The target is the PR-1-like protein from Rhizodiscina lignyota.

Target sequence: MALLFSTLVVAVPTETRPEMAKRTTGPSCADSSDIKDVITNVHNAHRVYHQAGDVTWNDTLASFAQNWVNKCVFQHSGGPYGENLYAVMPGPTNDWPSATKDGLDAWVYEVKDYSYDSPGFSETTGHYTQYVWKASHQVGCAWNTVDCSGQAIFLCEYWPVGNVEGEYQDNVLPPK

Starting binder, a 64-residue minibinder: MKFEIVEISENSVTIKLDEEELDEMIEKLKELVDKYGVKASILTDDGKYYIKVTIAPEDADLLK

Structure prediction before any mutation:
């Protein structure tokens, strides 16, 4: 196990790199129209491809996400909503729309592991299935706006909640 | 620290670990970021954590 990290360390460039710009906080997604547009448009491009209706932005969901992510704990909240989590280290220096798209893309890329002939939950597909969950109609997301020790943490909340056992066949549909 | 390697590419490795290992791994990742300029992204579901560690984008083209 440590050998693979040692192998990667050997393979990583050893030349001196510029000191990384200090990155301590993300933007308010709720107050950033370009980030909200990335969140909704990218979701909805994939959702329509997977035969689901659009999600729309919900400020209550975004406020819940904001409050939780600012605790700087990379865990699901245990709250009443569906959730997708993503973190990146180091946090981006200034291109938050691109960082947001990276998180959204990481979630939906899990489609590569999903089998429509065997619908259900898997730890490697749970972000994709919530992302395209047909019955979910609202989304609200946040990046941490406080310093999380160099982490940028991205959380989306969904309503109604997805990933309900027994409901995958009706809510996670193949591409059309 | 206990983790499983689940994917390897030319410029990245993805590891899987349980929640109890996360704090120690985060501290190690900070060290790798600081010393080597790597990027890490983290996904979680069902108490499992998947961490993808990659060479910084500006260095990826030098390997091609």
């Amino acid at each position: 196990m440590a050998l693979l990290f040692s192998t990667l360390v050997v393979a990583v460039p050893t030349e001196t790199r510029p000191e990384m710009a200090k990155r301590t906080t993300g933007p308010s997604c709720a107050d950033s129209s370009d980030i909200k547009d990335v969140i909704t448009n990218v979701h909805n491009a994939h959702r329509v491809y997977h035969q689901a209706g659009d999600v729309t932005w919900n400020d209550t969901l975004a406020s819940f996400a904001q409050n939780w992510v600012n605790k700087c704990v990379f865990q699901h909240s245990g709250g009443p909503y569906g959730e997708n989590l993503y973190a990146v280290m180091p946090g981006p220096t200034n291109d938050w729309p691109s960082a947001t798209k990276d998180g959204l893309d990481a979630w939906v890329y899990e489609v590569k592991d999903y089998s429509y002939d065997s619908p259900g939950f898997s730890e490697t597909t749970g972000h994709y299935t919530q992302y395209v969950w047909k019955a979910s109609h609202q989304v609200g997301c946040a990046w941490n706006t406080v310093d999380c020790s160099g982490q940028a943490i991205f959380l989306c909340e969904y309503w109604p909640v997805g990933n309900v056992e027994g409901e995958y066949q009706d809510n996670v549909l193949p591409p059309k | 620290m206990k983790f499983e390697i689940v994917e390897i590419s030319e410029n990245s490795v993805t590891i899987k670990l349980d929640e109890e290992e996360l704090d120690e791994m985060i501290e190690k990742l900070k060290e790798l970021v600081d010393k080597y300029g790597v990027k890490a992204s983290i996904l979680t579901d069902d108490g499992k954590y998947y961490i993808k560690v990659t060479i910084a984008p500006e260095d990826a083209d030098l390997l091609k």

All structures and binding changes described here are a computational model's predictions, not experimental observations.

The first candidate carries Y36->E in the binder's helix, where the tyrosine rests against target V12. It scores below the starting design, which remains the running best. The glutamate finds no lasting partner, the binder shifts, and its I26 loses touch with target M89. A charged side chain is probably a poor substitute for a ring beside a nonpolar residue.

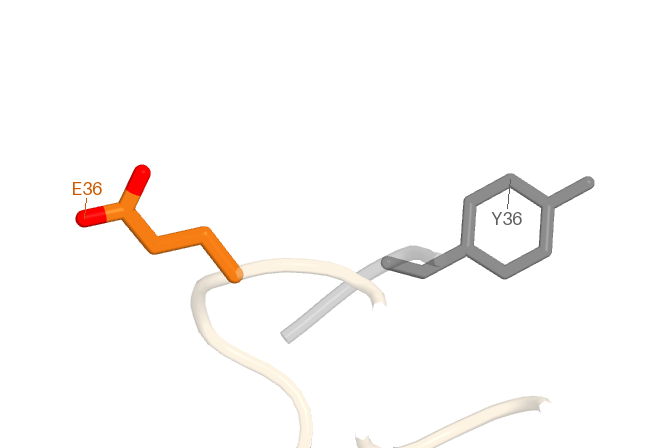
Y36->E, with the old binder laid onto the new pose and no target residue near enough to draw; close-ups show old side chains in gray, new ones in orange and target residues in blue. Throughout, dashed lines are the polar contacts of just the one model drawn; the discussion ignores those that don't recur across predictions.

The next candidate combines V13->F, A40->I, L43->S and E58->L. Binder V13 grazes target L4, A40 makes a backbone hydrogen bond with target M89, L43 packs against target Y86, A106 and H127, and E58 forms a salt bridge with target R17. Computed binding drops sharply, and the model cannot place the binder reliably. Trading the well-packed leucine for a small polar serine is a plausible cause, but the mutations cannot be judged separately.

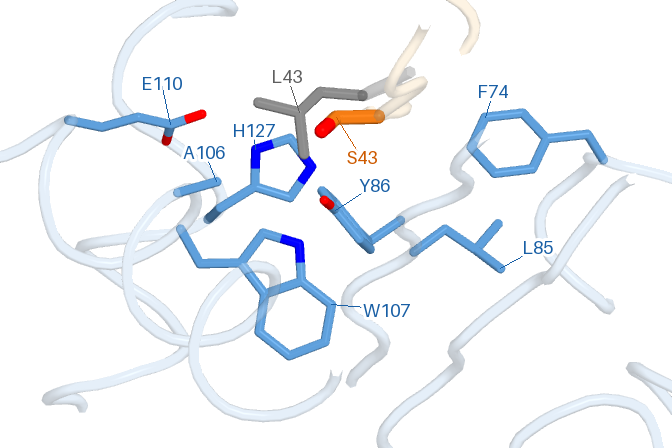
L43->S, with target F74, L85, Y86, A106, W107, E110 and H127.

L29->R replaces a binder helix leucine that lies against target M89. This candidate is a far poorer predicted binder, with no dependable pose. Arginine likely brings a charge to a spot where the methionine is better served by a hydrophobic neighbor.

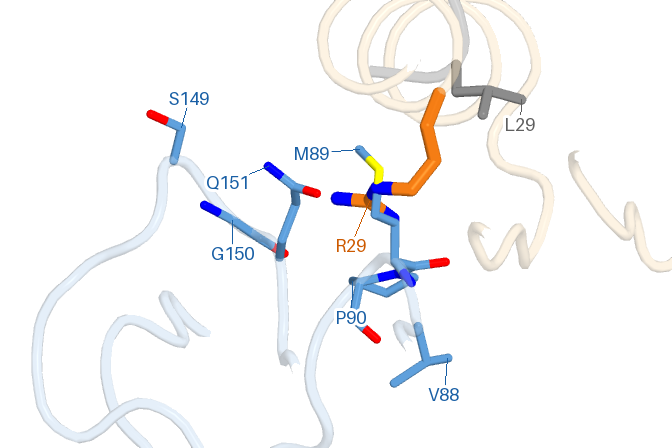
L29->R laid onto the earlier pose, with target V88, M89, P90, S149, G150 and Q151.

A56->K changes a binder loop alanine that only brushes target R17. The candidate scores far above the running best and takes its place. The lysine has no steady contact with the target. The pose shifts, and binder K39 leaves target V88 while binder D59 loses its salt bridge with target R17. These contacts do not explain the gain.

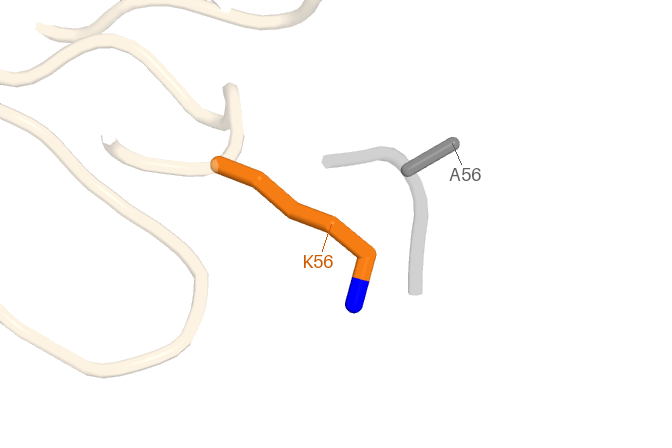
A56->K, with the old binder laid onto the new pose and no target residue near enough to draw.

With K56 carried forward, T44->Q alters the binder's third strand. The threonine packs against target F74 and L85, and its backbone hydrogen-bonds to target H127. Computed binding goes down. Glutamine keeps the F74 and H127 contacts and adds a hydrogen bond to target H76, but loses L85, while binder K48 and Y50 stop packing against target E123. The compact, branched threonine seems to fit in a way that an extra hydrogen bond cannot make up for.

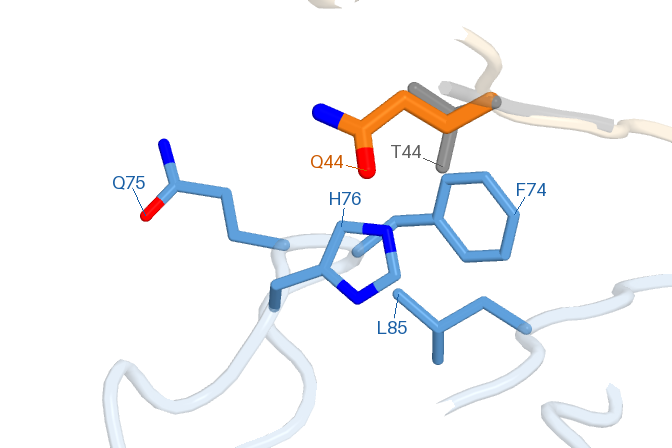
T44->Q, with target F74, Q75, H76 and L85.

L62->A shortens a leucine near the binder's C terminus that has no persistent target contact. The candidate is predicted to bind worse. The alanine lightly touches target P13, and binder K39 regains target V88 as the pose moves. Neither contact accounts for the decline.

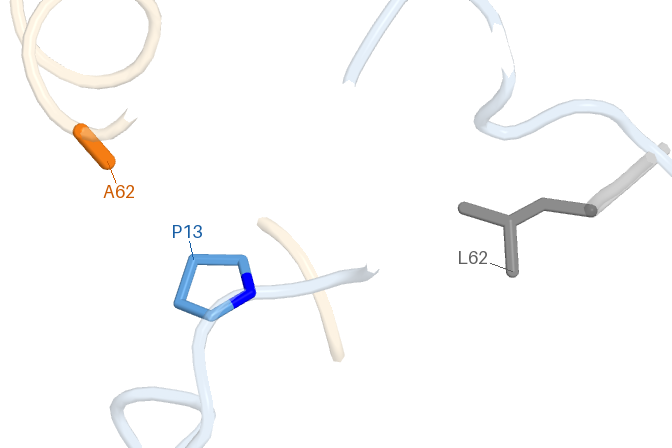
L62->A, with the old binder laid onto the new pose and target P13 drawn.

D46->N removes the charge from a binder loop aspartate that packs against target F121 and sits near the like-charged target E123. It scores below the running best. Asparagine keeps F121 and ends that repulsion, but the pose shifts, binder D45 comes close to target E110, and binder Y50 no longer packs against E123. One unfavorable pairing of charges may simply have been exchanged for another.

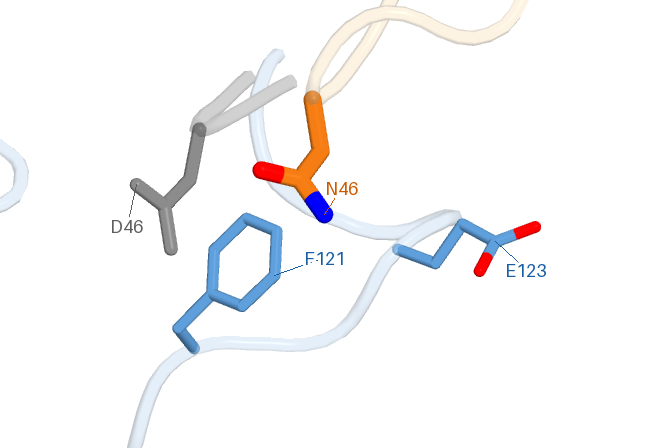
D46->N, with target F121 and E123.

T44->R returns to the binder threonine that lies against target F74 and L85. The result is a poorer predicted binder. Arginine packs against target F74 and H76 and keeps the backbone bond to H127. As with glutamine, L85 is lost, binder D45 approaches target E110, and the packing of binder K48 and Y50 against target E123 disappears. The shared pattern suggests that long side chains here unsettle the neighboring contacts.

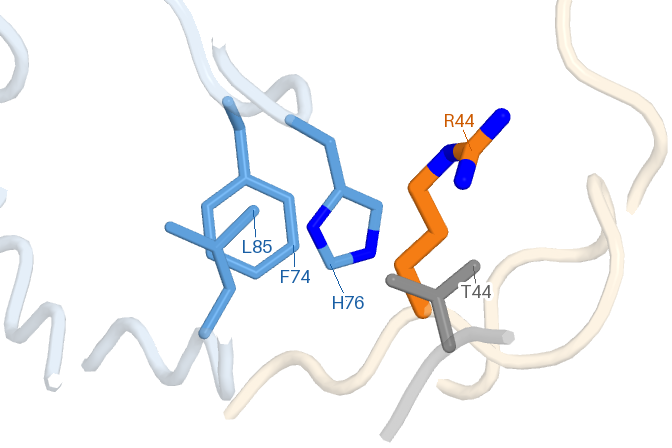
T44->R, with target F74, H76 and L85.

K16->E, L29->I, E31->N and Y36->F come together in one candidate. Binder K16 forms a salt bridge with target E123, L29 touches target M89, E31 has no regular partner, and Y36 now just grazes target M1. Computed binding falls steeply. I29 still reaches M89, while N31 and F36 make no lasting contact. E16 faces E123 with the same charge, and binder K48 and Y50 both lose their hold on that residue. The charge reversal is the likeliest cause, though it is not tested alone.

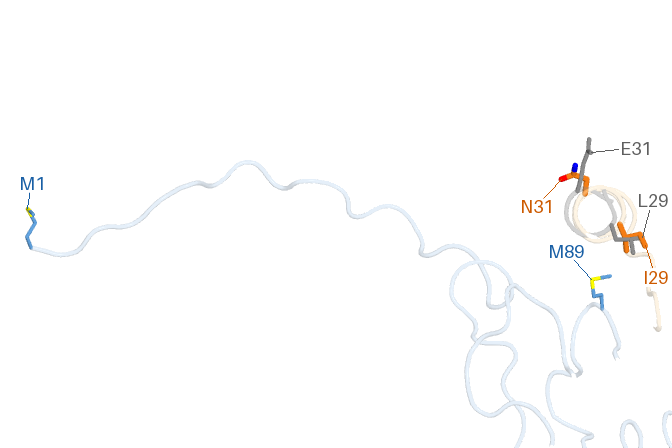
L29->I and E31->N, with target M1 and M89.

L43->I swaps the binder leucine lying against target Y86, A106 and H127 for its isomer. The candidate scores far below the running best, and no reliable complex emerges. Isoleucine is similarly hydrophobic but branches closer to the backbone. Together with the earlier serine candidate, this suggests that the site needs leucine's shape as well as its nonpolar character.

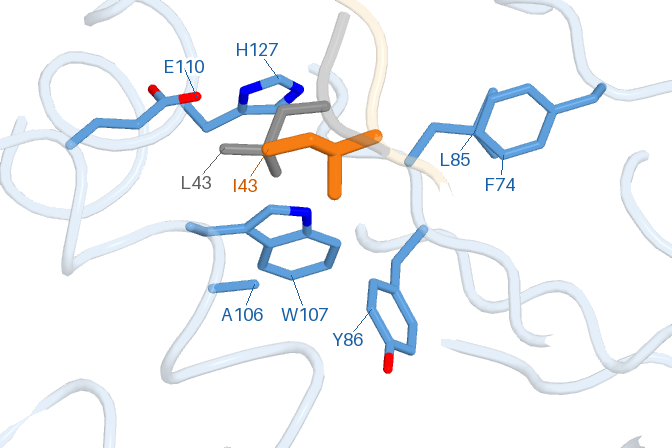
L43->I, with target F74, L85, Y86, A106, W107, E110 and H127.

Another candidate joins K39->L, A40->S, I42->F and D46->N. Binder K39 touches target P90, A40 and I42 make backbone hydrogen bonds with target M89 and A87, I42 also packs against target F74 and A87, and D46 lies by target F121 and E123. It is predicted to bind much worse, and its placement is uncertain. Phenylalanine might crowd the paired strands, but D46->N is already unfavorable alone and the other mutations may contribute.

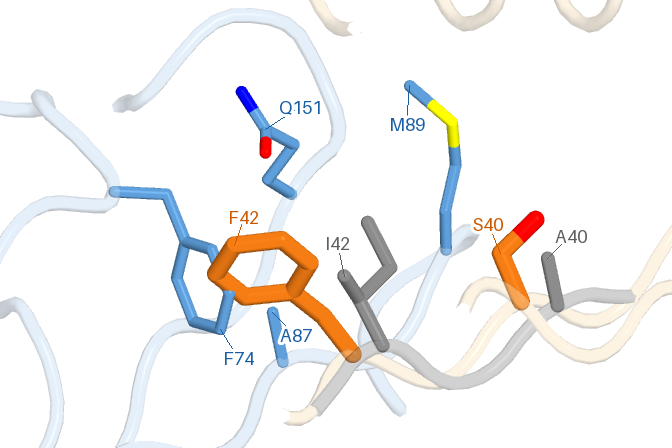
I42->F and A40->S laid onto the earlier pose, with target F74, A87, M89 and Q151.

I42->K changes only the binder isoleucine that sits against target F74 and A87. Computed binding goes down by a wide margin. Lysine retains both contacts and the backbone bond, and even adds a hydrogen bond to target Q151. The likely cost is placing a flexible, charged side chain in a sheltered nonpolar site that isoleucine fills well.

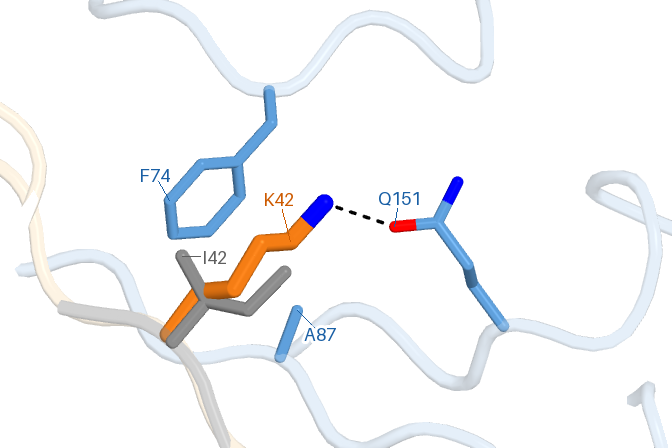
I42->K, with target F74, A87 and Q151.

K39->E reverses the charge at the start of the binder's third strand, where the lysine touches target P90. This is a much poorer predicted binder. The pose shifts and the glutamate lies against target V88. A negative charge may be unwelcome here, though the contacts reveal no specific repulsion.

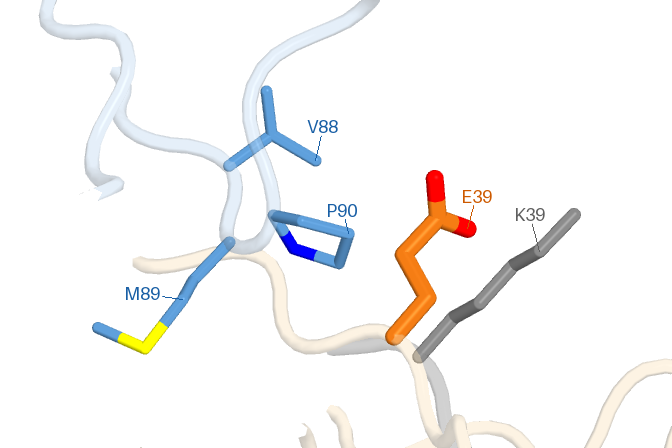
K39->E, with target V88, M89 and P90.

V33->I adds one carbon to a binder helix valine that packs against target M89 and P90. The candidate is predicted to bind better and becomes the running best. Isoleucine touches the same residues, so it probably fills the space beside them more fully while keeping valine's branched shape.

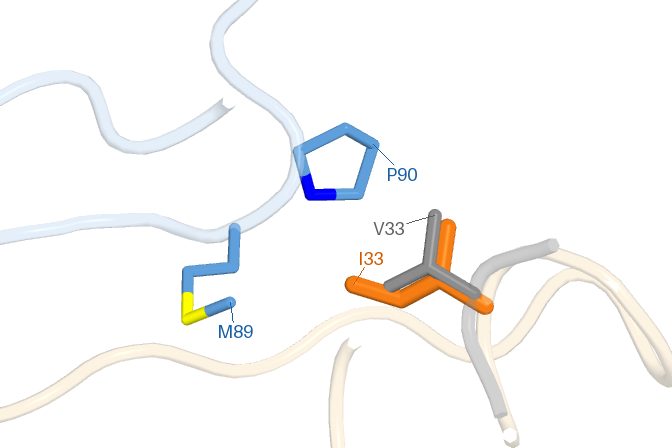
V33->I, with target M89 and P90.

On the design bearing I33 and K56, the next mutations are K30->Y, I33->M, D45->R and K48->E. Binder K30 skims target M89 and S149, I33 meets target M89 and P90, D45 lies against target F121 and E123, and K48 also touches E123. The candidate scores far below the running best, and the model settles on no convincing pose. E48 could repel E123 and methionine could undo the fit at position 33, but neither effect is isolated.

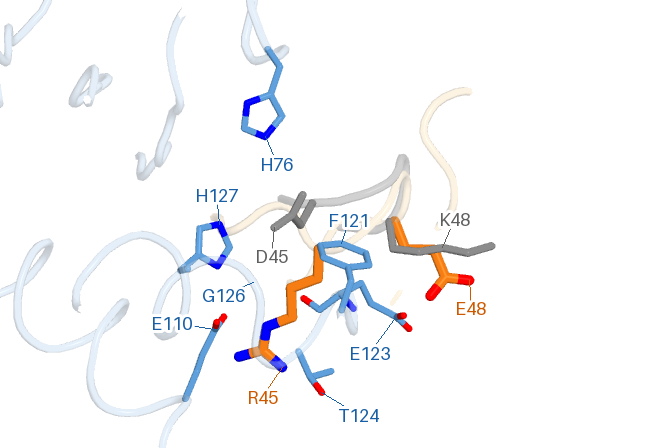
D45->R and K48->E laid onto the earlier pose, with target H76, E110, F121, E123, T124, G126 and H127.

D34->E, K39->R, D45->M and D59->F make up the following candidate. Binder D34 and D59 have no steady target partners, K39 touches target P90, and D45 lies against target F121 and E123. Computed binding goes up, and all four mutations enter the running best. E34 and F59 still make no lasting contact, R39 lies against target V88, and M45 extends its packing to target G126 and H127. As the pose shifts, binder F3 and M25 meet target V9, and binder V13 meets target F5. Replacing an acid beside E123 with a longer nonpolar side chain is an appealing explanation, but the gain belongs to the set.

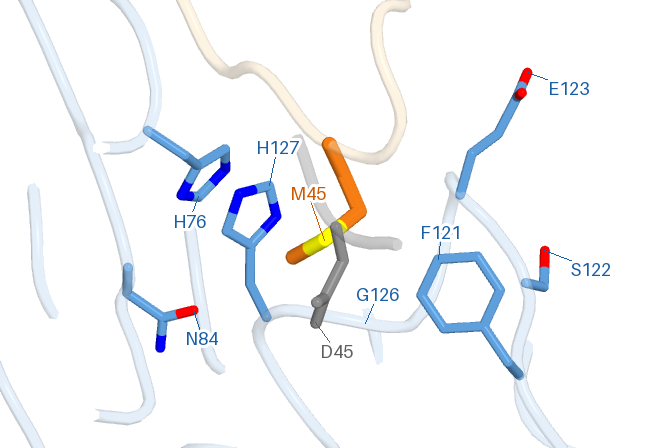
D45->M, with target H76, N84, F121, S122, E123, G126 and H127.

From there, a candidate combines V13->I, I42->R, K48->H and Y50->D. Binder V13 touches target F5, I42 sits against target F74 and A87, K48 touches target E123, and Y50 hydrogen-bonds to E123 while packing against it and target T124. It is predicted to bind far worse and lacks a trustworthy pose. Arginine at 42 echoes the unfavorable lysine, and aspartate at 50 would put an acid beside E123. Either could contribute.

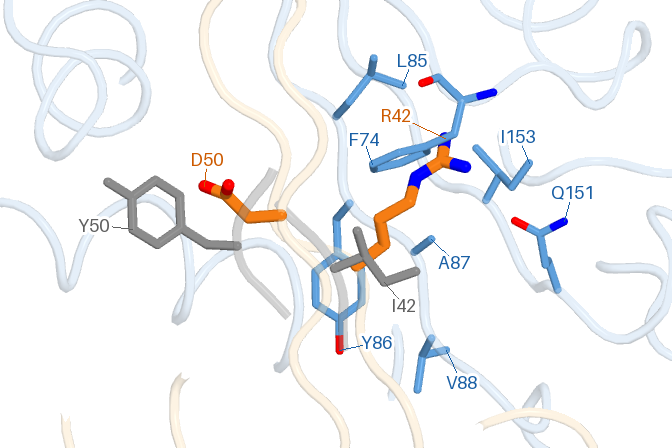
I42->R and Y50->D laid onto the earlier pose, with target F74, L85, Y86, A87, V88, Q151 and I153.

F3->T, E31->N, E34->K and V38->K are applied together. Binder F3 packs against target S6, V9 and V10, E31 brushes target P13, E34 has no fixed partner, and V38 lightly touches target M89 and P90. The candidate is a far poorer predicted binder, and its position on the target is unresolved. Losing the phenylalanine's ring or adding a charge near M89 could be responsible, but the effects cannot be separated.

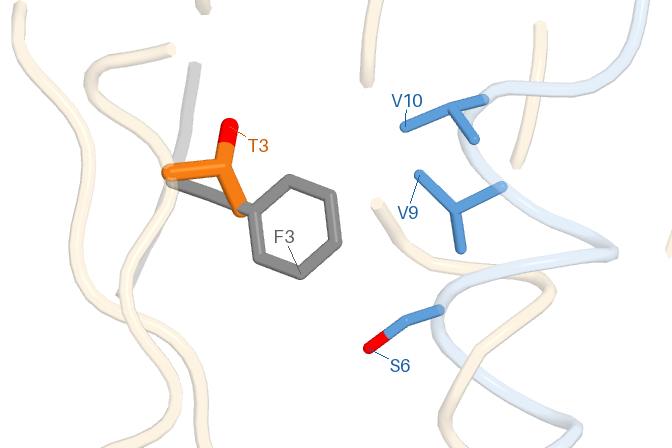
F3->T laid onto the earlier pose, with target S6, V9 and V10.

The best design overall carries V33->I, D34->E, K39->R, D45->M, A56->K and D59->F. It scores far above the starting design, and its interface is modelled with confidence.

Final sequence: MKFEIVEISENSVTIKLDEEELDEMIEKLKELIEKYGVRASILTMDGKYYIKVTIKPEFADLLK

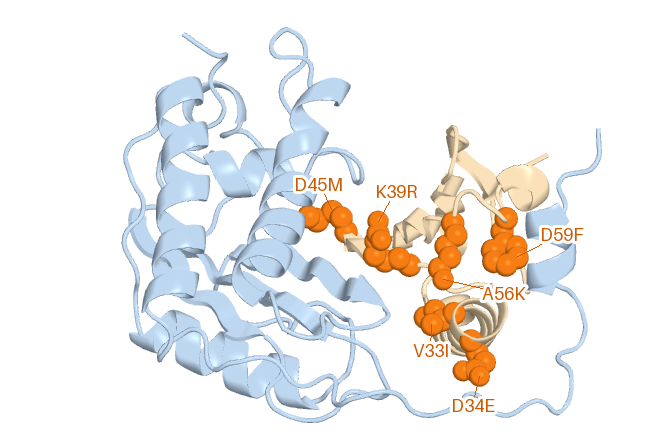
The final complex, with the target in pale blue, the binder in pale orange and side chains that differ from the start as orange spheres.

The predictions favor a binder whose third strand pairs with the target's strand, through backbone hydrogen bonds from binder A40 and I42 to target M89 and A87. Along it they favor isoleucine at 42 against target F74 and A87, leucine at 43 against target Y86 and H127, and a compact threonine at 44 against target F74 and L85. The binder's helix does best covering target M89 and P90 with nonpolar side chains, notably L29 and I33. Binder F3, V13, M25 and Y36 pack against the target's hydrophobic N-terminal segment, although that region's contacts vary with the pose.

Around target E123, the favored design keeps binder K16 for a salt bridge, Y50 for a hydrogen bond and K48 for packing. Methionine at 45 and arginine at 39 suit it too, with support only from a combined change. Lysine at 56 brings a large predicted gain without an evident contact.

The predictions argue against positive charges at binder positions 29 and 42, glutamate at 36 or 39, long polar side chains at 44 and, less directly, new acids facing target E123. Even the mild-looking L43->I, D46->N and L62->A lower computed binding, and an added hydrogen bond does not appear to repay a poorer fit at 42 or 44.